Student: The target is an acyl-CoA thioester hydrolase from Burkholderiales.

Target sequence: MSSAPSDSKRSTPWLKTDFEFFESVTLRWADNDSYGHINNAHYYSFFDTAVDAFLLDRDYRKYLSGDRQTLVVASECRYFTQVSAPGWIRVGVRIGKIGRSSVTYDVAVFTDESDLAAAQGLFVHVCVNRETQRPVEVPADFRLAAKLT

Starting binder: MTITITPYTDDDGNTVVRIEFTNDAGPSMVVLFEADPDGEIVEQRRGGAPFEVDDIADFSDDDAVLLTPEEEAALDDAQPEALQLLLDLVNS

Folding the sequences together gives this model.
């Protein structure tokens, strides 16, 4: 009876209502791969663009620039529902976790056809010193701003 | 730069296709396409050699490594083939 343990690697799709910020992306026919669905490499680009748009929208970039910058060091994407061009999507972004030198964003792709994410994942930035390219701590003023929102 | 694509089954029974980018210092980026026994697909990217890629949510290591434009382009080219290989394996 109890020989089938739950698989903790599977996740439940997030809802549109789990996010406050969305970046709209237009899907073009050329974005489809040879199998008729959006090329997985484009999801990474969608997330990268949406996280940048989120930072601009919240006016957070000011805390993460100057003598420092952010680099993308890791990401994860789970695919629940196939997405095909033509059309458009909304990419939801929120801060999920702030580590010592890293910020992890929750990211999710939504279509007009469902309130459940078609794909979702994590997108990880590391703060680095711009000159040395070595990690530095996430600025305290960024941490404070992120808590208030 | 060397690209290696390796299919395997992990200890949890997931089918995995691993794309490994290697330079003189070892792996610079690893991308995993993973399907659990029910067929749910996960793609993970983890920069910085020699990182373990088991759980990206625990990533707090400060040894990040950027991909070059050449490496990014090579990854873009390899991902559709790796995903199709994964799908072929789980549907066999």
């Amino acid at each position: 009876m109890s020989s089938a343990p739950s698989d903790s690697k599977r996740s439940t799709p997030w809802l549109k209502t789990d996010f406050e910020f969305f970046e709209s992306v237009t899907l073009r026919w050329a974005d489809n791969d040879s199998y008729g669905h959006i090329n997985n490499a484009h999801y990474y680009s969608f997330f990268d663009t949406a996280v940048d748009a989120f930072l601009l929208d919240r006016d957070y970039r000011k805390y993460l620039s100057g003598d420092r910058q952010t680099l993308v060091v890791a990401s994860e994407c789970r695919y629940f529902t196939q997405v095909s061009a033509p059309g458009w999507i909304r990419v939801g972004v929120r801060i999920g976790k702030i580590g010592r030198s890293s910020v992890t964003y929750d990211v999710a792709v939504f279509t007009d056809e469902s309130d459940l994410a078609a794909a979702q994942g994590l997108f990880v930035h590391v703060c680095v010193n711009r000159e040395t390219q070595r990690p530095v701590e996430v600025p305290a003023d960024f941490r404070l701003a992120a808590k208030l929102t | 730069m060397t690209i290696t694509i390796t299919p395997y089954t992990d200890d949890d029974g997931n089918t995995v296709v691993r794309i490994e980018f290697t330079n003189d210092a070892g792996p610079s980026m690893v991308v995993l396409f993973e399907a659990d026994p029910d067929g749910e697909i996960v793609e993970q990217r983890r920069g910085g050699a020699p990182f373990e890629v088991d759980d990206i949510a625990d990533f707090s290591d400060d040894d990040a490594v950027l991909l070059t434009p050449e490496e990014e382009a090579a990854l873009d080219d390899a991902q559709p083939e790796a995903l199709q290989l994964l799908l072929d394996l789980v549907n066999s």

Tutor: Every structure and effect here comes from a model predicting and rating the interface, not from measurement.

Student: What does Gly47→Ile do to the starting binder?

Tutor: It is expected to reduce affinity. This loop glycine forms a backbone hydrogen bond with target Val73, while the isoleucine design cannot be placed reliably. A branched side chain may disturb that backbone pairing.

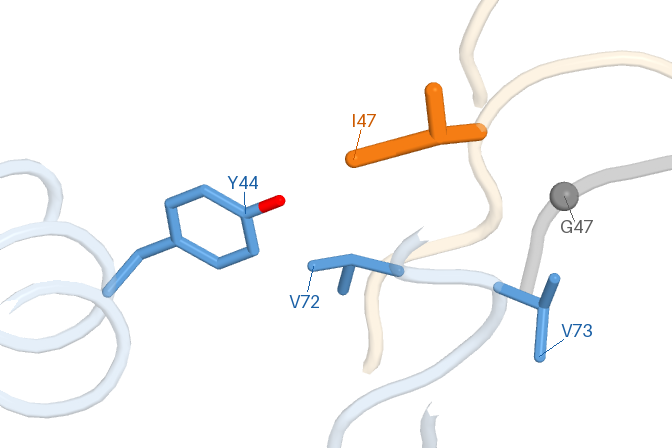
Gly47→Ile, with the old residue gray, the new one orange, and target Tyr44, Val72 and Val73 blue. These views use one predicted model apiece and draw its polar contacts as dashes; some don't hold up in repeat predictions, and the text doesn't count them.

Student: And Phe59→Leu?

Tutor: Predicted affinity is lower. The loop phenylalanine rests against target Val73 and Val124, and leucine yields no dependable binding pose. That hydrophobic patch probably needs the larger ring.

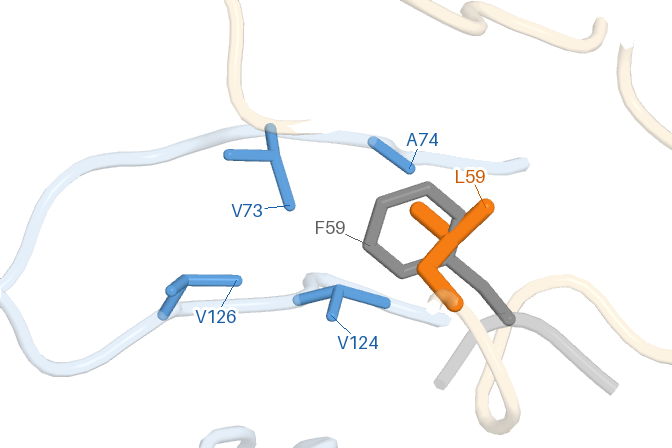
Phe59→Leu beside target Val73, Ala74, Val124 and Val126.

Student: What about Gln79→Ala, in the helix?

Tutor: It is expected to hurt. Glutamine only grazes target Ala41, yet with alanine the binder's placement becomes uncertain. So faint a contact doesn't explain the loss.

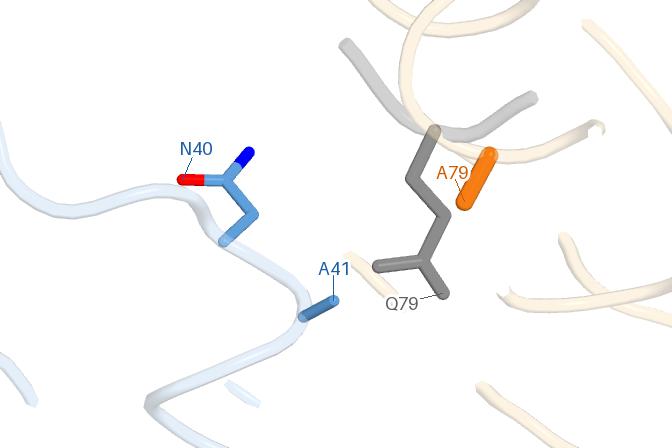
Gln79→Ala near target Asn40 and Ala41.

Student: How does Asp61→Leu fare?

Tutor: It is predicted to be neutral, so the start remains the incumbent, our best design so far. The loop aspartate brushes target Val126; leucine, in a shifted pose, brushes target Leu71 and Gln133. Gains and losses elsewhere may cancel.

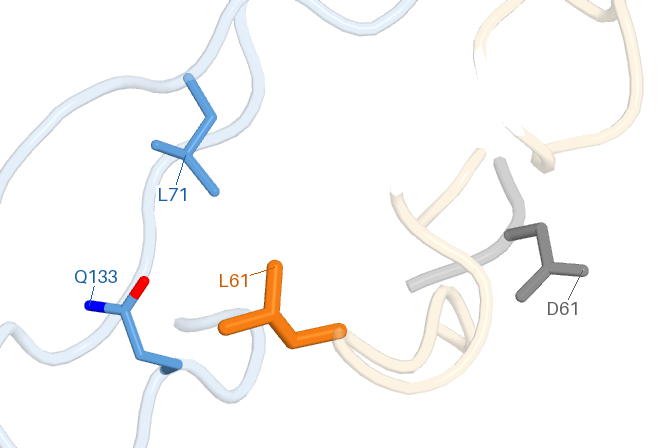
Asp61→Leu near target Leu71 and Gln133, with the old binder overlaid on the new pose.

Student: And Phe33→Met, Asp62→Val and Leu66→Asp together?

Tutor: That design scores far below the incumbent and has no trustworthy pose. Originally, binder Asp62 forms a salt bridge with target Arg100, binder Leu66 leans on target Leu71, and binder Phe33 has no steady partner. Losing the bridge or putting charge against a hydrophobic surface could hurt, but neither is isolated.

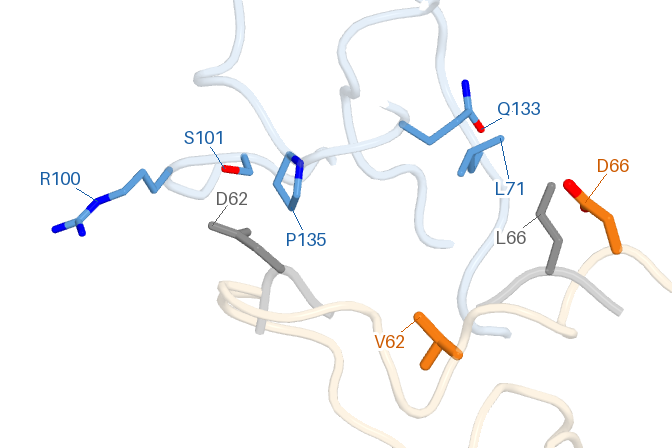
Leu66→Asp and Asp62→Val near target Leu71, Arg100 and Pro135.

Student: What happens with Ala64→Ile?

Tutor: It is expected to enhance affinity greatly, and this design becomes the incumbent. Alanine touches target Val73, whereas isoleucine reaches target Val126 and Pro135, plausibly filling hydrophobic space better. In the same loop, binder Phe59 and Asp61 gain hydrogen bonds to target Lys97 and Ser101 respectively, although binder Asp62 loses its salt bridge.

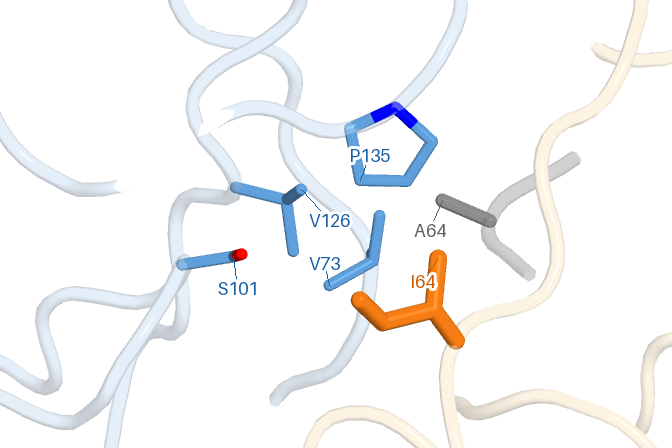
Ala64→Ile among target Val73, Ser101, Val126 and Pro135.

Student: On that background, what about Pro37→Ala?

Tutor: Predicted affinity is higher, and the substitution is kept. Neither residue holds a target contact, but binder Phe33 now meets target Asn40, and binder Asp55 forms a salt bridge with target Arg10. Removing proline's backbone constraint may let this loop settle differently.

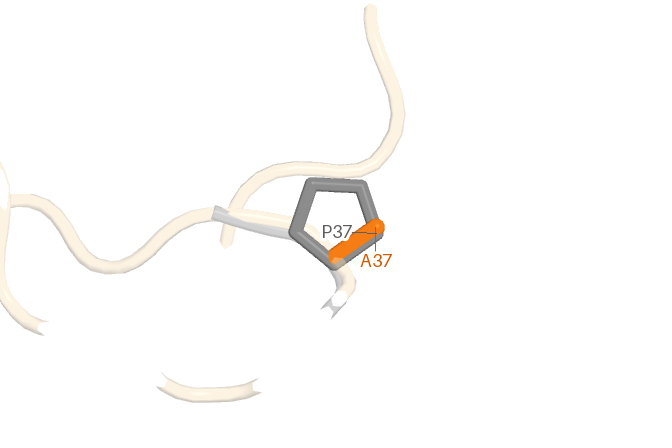
Pro37→Ala, with no target residue close enough to draw.

Student: And Asp55→Gln with Ile56→Met and Asp88→Trp?

Tutor: The combination is predicted to be deleterious. Methionine keeps isoleucine's contacts with target Ala74, Ser75, Glu76 and Leu122. However, binder position 55 loses the bridge to target Arg10, and helix position 88 loses a hydrogen bond to target Tyr35. Either polar loss could contribute.

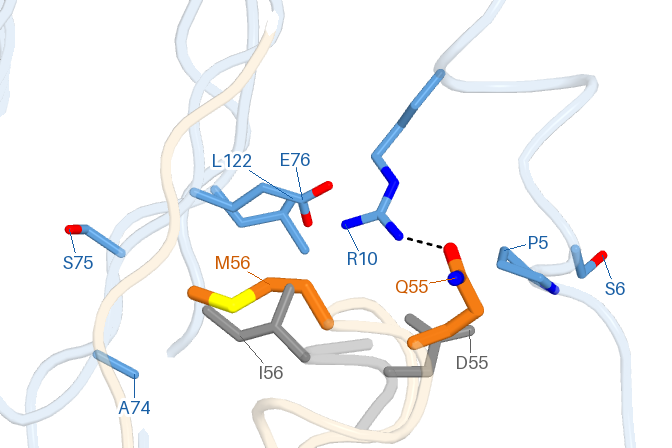
Ile56→Met and Asp55→Gln near target Arg10, Glu76 and Leu122.

Student: How does Ile64→Val compare?

Tutor: It scores far below the incumbent. Valine still touches target Pro135 but no longer target Val126, and the pose shifts, changing the strand pairing. Since alanine also trails isoleucine, reach seems to matter here.

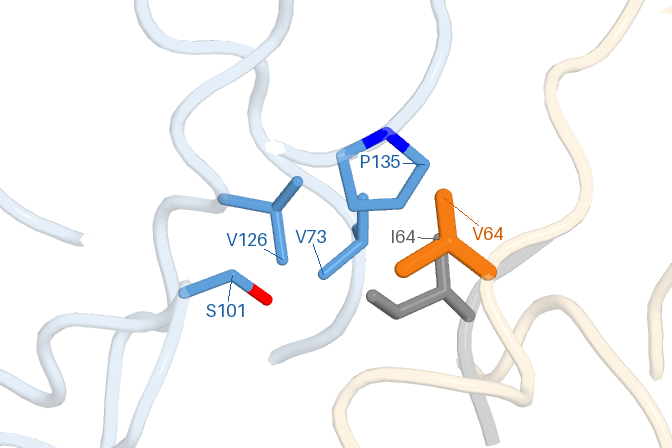
Ile64→Val among target Val73, Ser101, Val126 and Pro135.

Student: What does Gln84→Gly do?

Tutor: It is expected to reduce affinity. The glutamine's hydrogen bond to target Ser34 disappears, as do salt bridges elsewhere to target Arg10 and Arg100. Glycine may also loosen the helix it sits in.

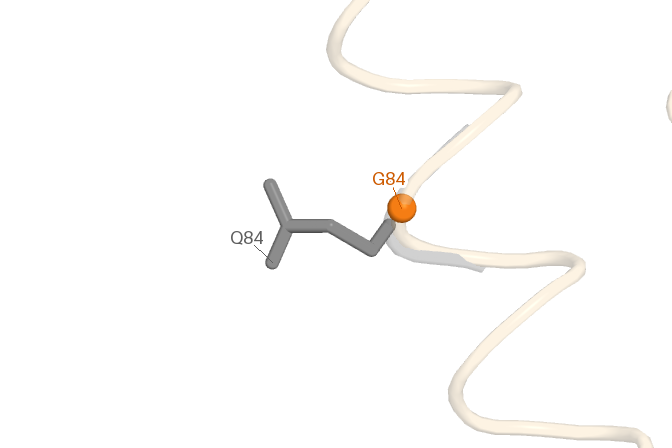
Gln84→Gly, with the old binder overlaid on the new pose and no target residue close enough to draw.

Student: And Glu72→Ile, in the same helix?

Tutor: Predicted affinity is lower. Glutamate skims target Val72, while isoleucine finds no lasting partner. Binder Leu66 also leaves target Leu71, so the cost may be indirect.

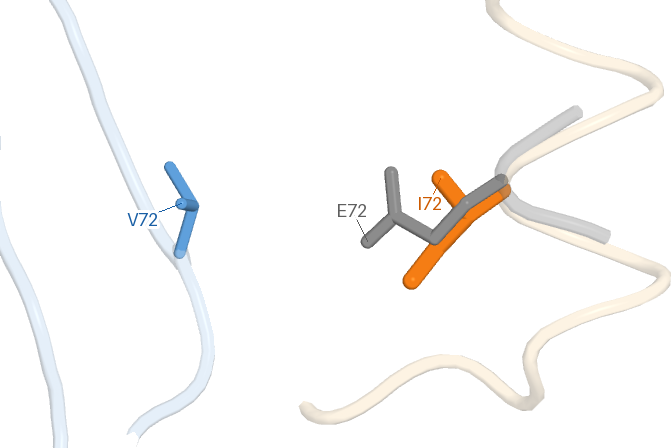
Glu72→Ile near target Val72.

Student: What about Ile41→Thr, Glu43→Arg and Val53→Asp?

Tutor: Together they are predicted to be beneficial, giving a new incumbent. In the binder's fourth strand, position 41 moves from target Asn40 and Tyr79 to target Glu76. Arginine also lies against that glutamate, replacing a like charge that probably repelled it. Loop position 53 has no steady contact either way. The pose shifts, pairing the backbones of binder Glu40 and Val42 with target Tyr79 and Cys77 respectively. This design alone cannot divide the credit.

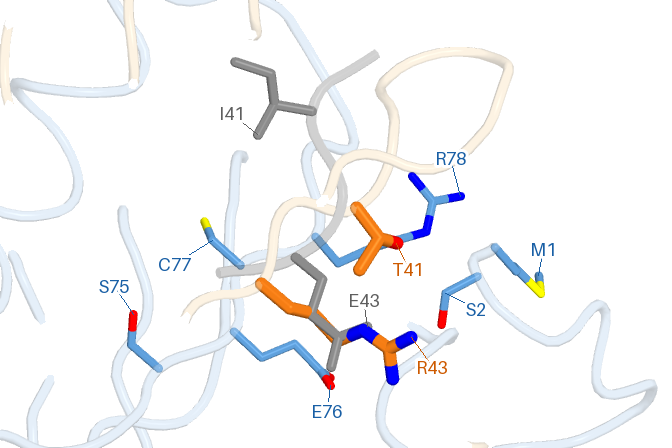
Glu43→Arg and Ile41→Thr near target Glu76, Cys77 and Arg78, with the old binder overlaid on the new pose.

Student: What if proline returns, with Ala37→Pro?

Tutor: That is expected to hurt considerably. The position still lacks a steady contact, yet binder Arg46 loses its backbone bond to target Val73, and binder Phe59 loses its hydrogen bond to target Lys97 and its packing against target Val126. Again, proline appears to act through backbone shape.

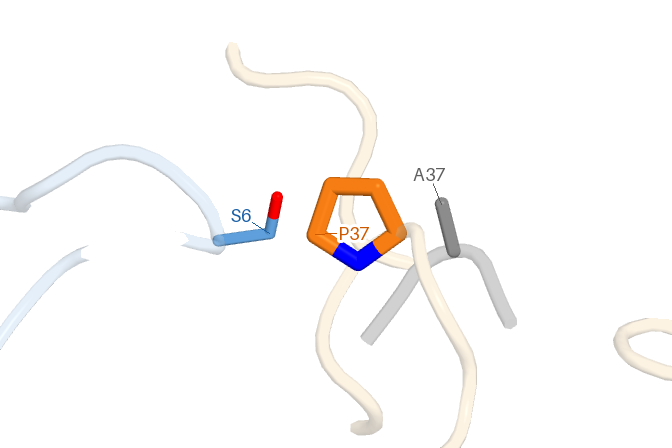
Ala37→Pro near target Ser6.

Student: How does Asp61→Leu fare on this incumbent?

Tutor: Predicted affinity is much lower. The aspartate now forms a salt bridge with target Arg100 and hydrogen bonds with target Ser101. Leucine's side chain can do neither, and merely grazes target Val126 in a shifted pose. Its earlier neutrality probably reflects an aspartate that had no such bonds to lose.

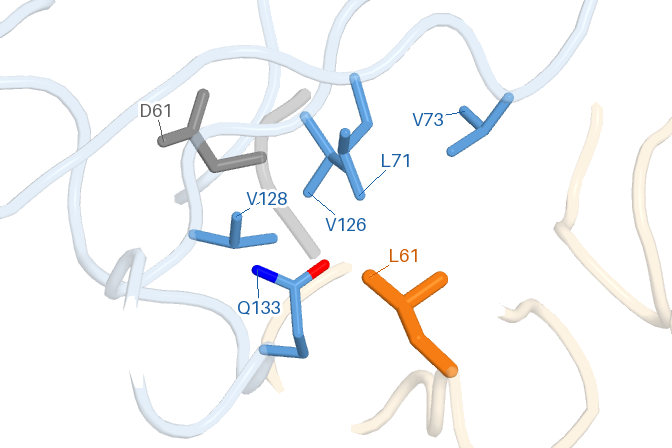
Asp61→Leu near target Val73, Val126 and Val128, with the old binder overlaid on the new pose.

Student: And Asp53→His, Gln79→Trp and Asn91→Val?

Tutor: They score far below the incumbent. Position 53 remains without a partner, tryptophan lies against target Tyr44 as glutamine does, and valine gives up asparagine's contact with target Tyr35. Binder Ile56 and Phe59 also lose contacts, but no single substitution can be blamed.

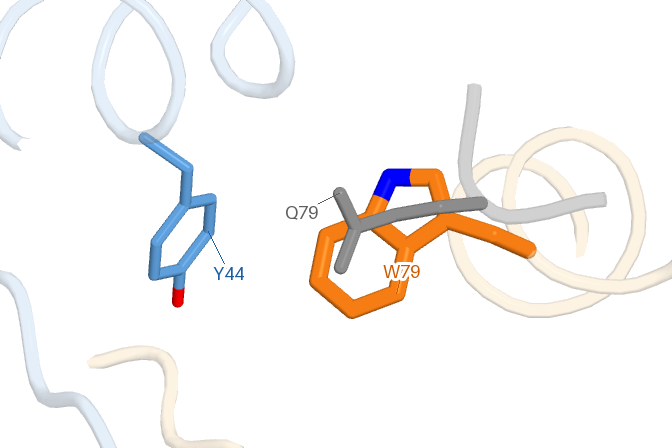
Gln79→Trp beside target Tyr44.

Student: What happens with Glu40→Phe?

Tutor: It is predicted to be strongly deleterious. In this loop, phenylalanine keeps the backbone bond to target Tyr79 and adds packing there, but forfeits the salt bridge to target Arg78. The pose shifts and binder Phe59 loses contacts. The charge seems worth more than the ring.

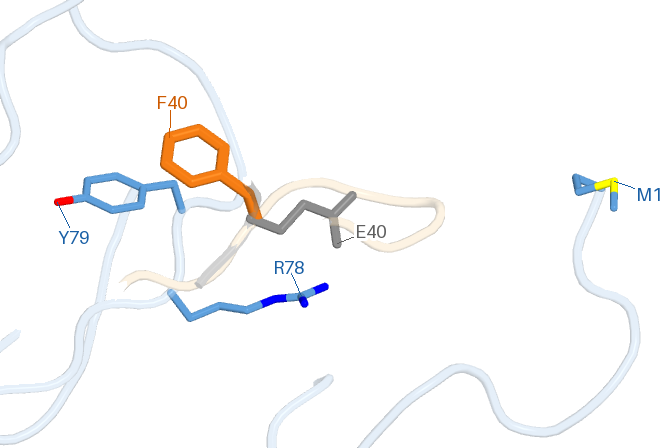
Glu40→Phe beside target Arg78 and Tyr79.

Student: And Arg43→Glu on its own?

Tutor: It is expected to reduce affinity. Arginine rests on target Glu76, whereas glutamate only brushes target Cys77 and Tyr79, and the shifted binder loses its backbone bonds to both. This isolates a contribution from position 43, plausibly through avoiding charge repulsion.

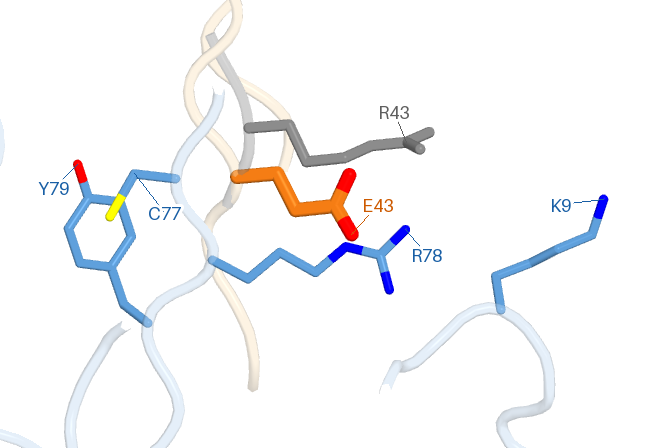
Arg43→Glu near target Cys77, Arg78 and Tyr79, with the old binder overlaid on the new pose.

Student: Which design comes out best overall?

Tutor: The one carrying Pro37→Ala, Ile41→Thr, Glu43→Arg, Val53→Asp and Ala64→Ile. Its predicted affinity is far higher than the start's, and its interface is modelled with confidence.

Final binder: MTITITPYTDDDGNTVVRIEFTNDAGPSMVVLFEADADGETVRQRRGGAPFEDDDIADFSDDDIVLLTPEEEAALDDAQPEALQLLLDLVNS

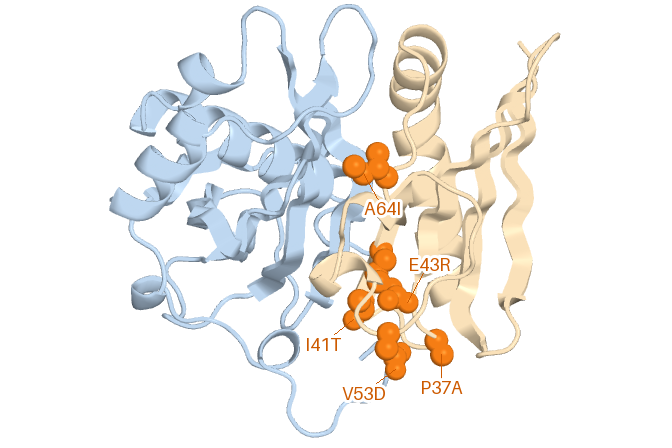
The final complex, with the target pale blue, the binder pale orange, and side chains that differ from the start as orange spheres.

Student: So what does this target want from a binder?

Tutor: The predictions favor backbone pairing between binder residues 40 to 46 and the target strand from Val73 to Tyr79, with complementary charges: glutamate at 40 for target Arg78, and arginine rather than glutamate at 43 beside target Glu76.

They also favor a binder loop covering the hydrophobic patch, with phenylalanine at 59 on target Val73, Val124 and Val126, and isoleucine at 64 reaching target Val126 and Pro135. Binder Ile56 and Leu66 add packing, though neither is varied alone. Aspartate at 61 suits target Arg100 and Ser101. In the binder's helix, glutamines are favored at 79 and 84, which end up against target Tyr44 and Asn39.

The predictions argue against shrinking binder residues 59 or 64, swapping engaged acidic side chains for hydrophobic ones, isoleucine at 47 or 72, and proline at 37, even though that position makes no steady contact itself.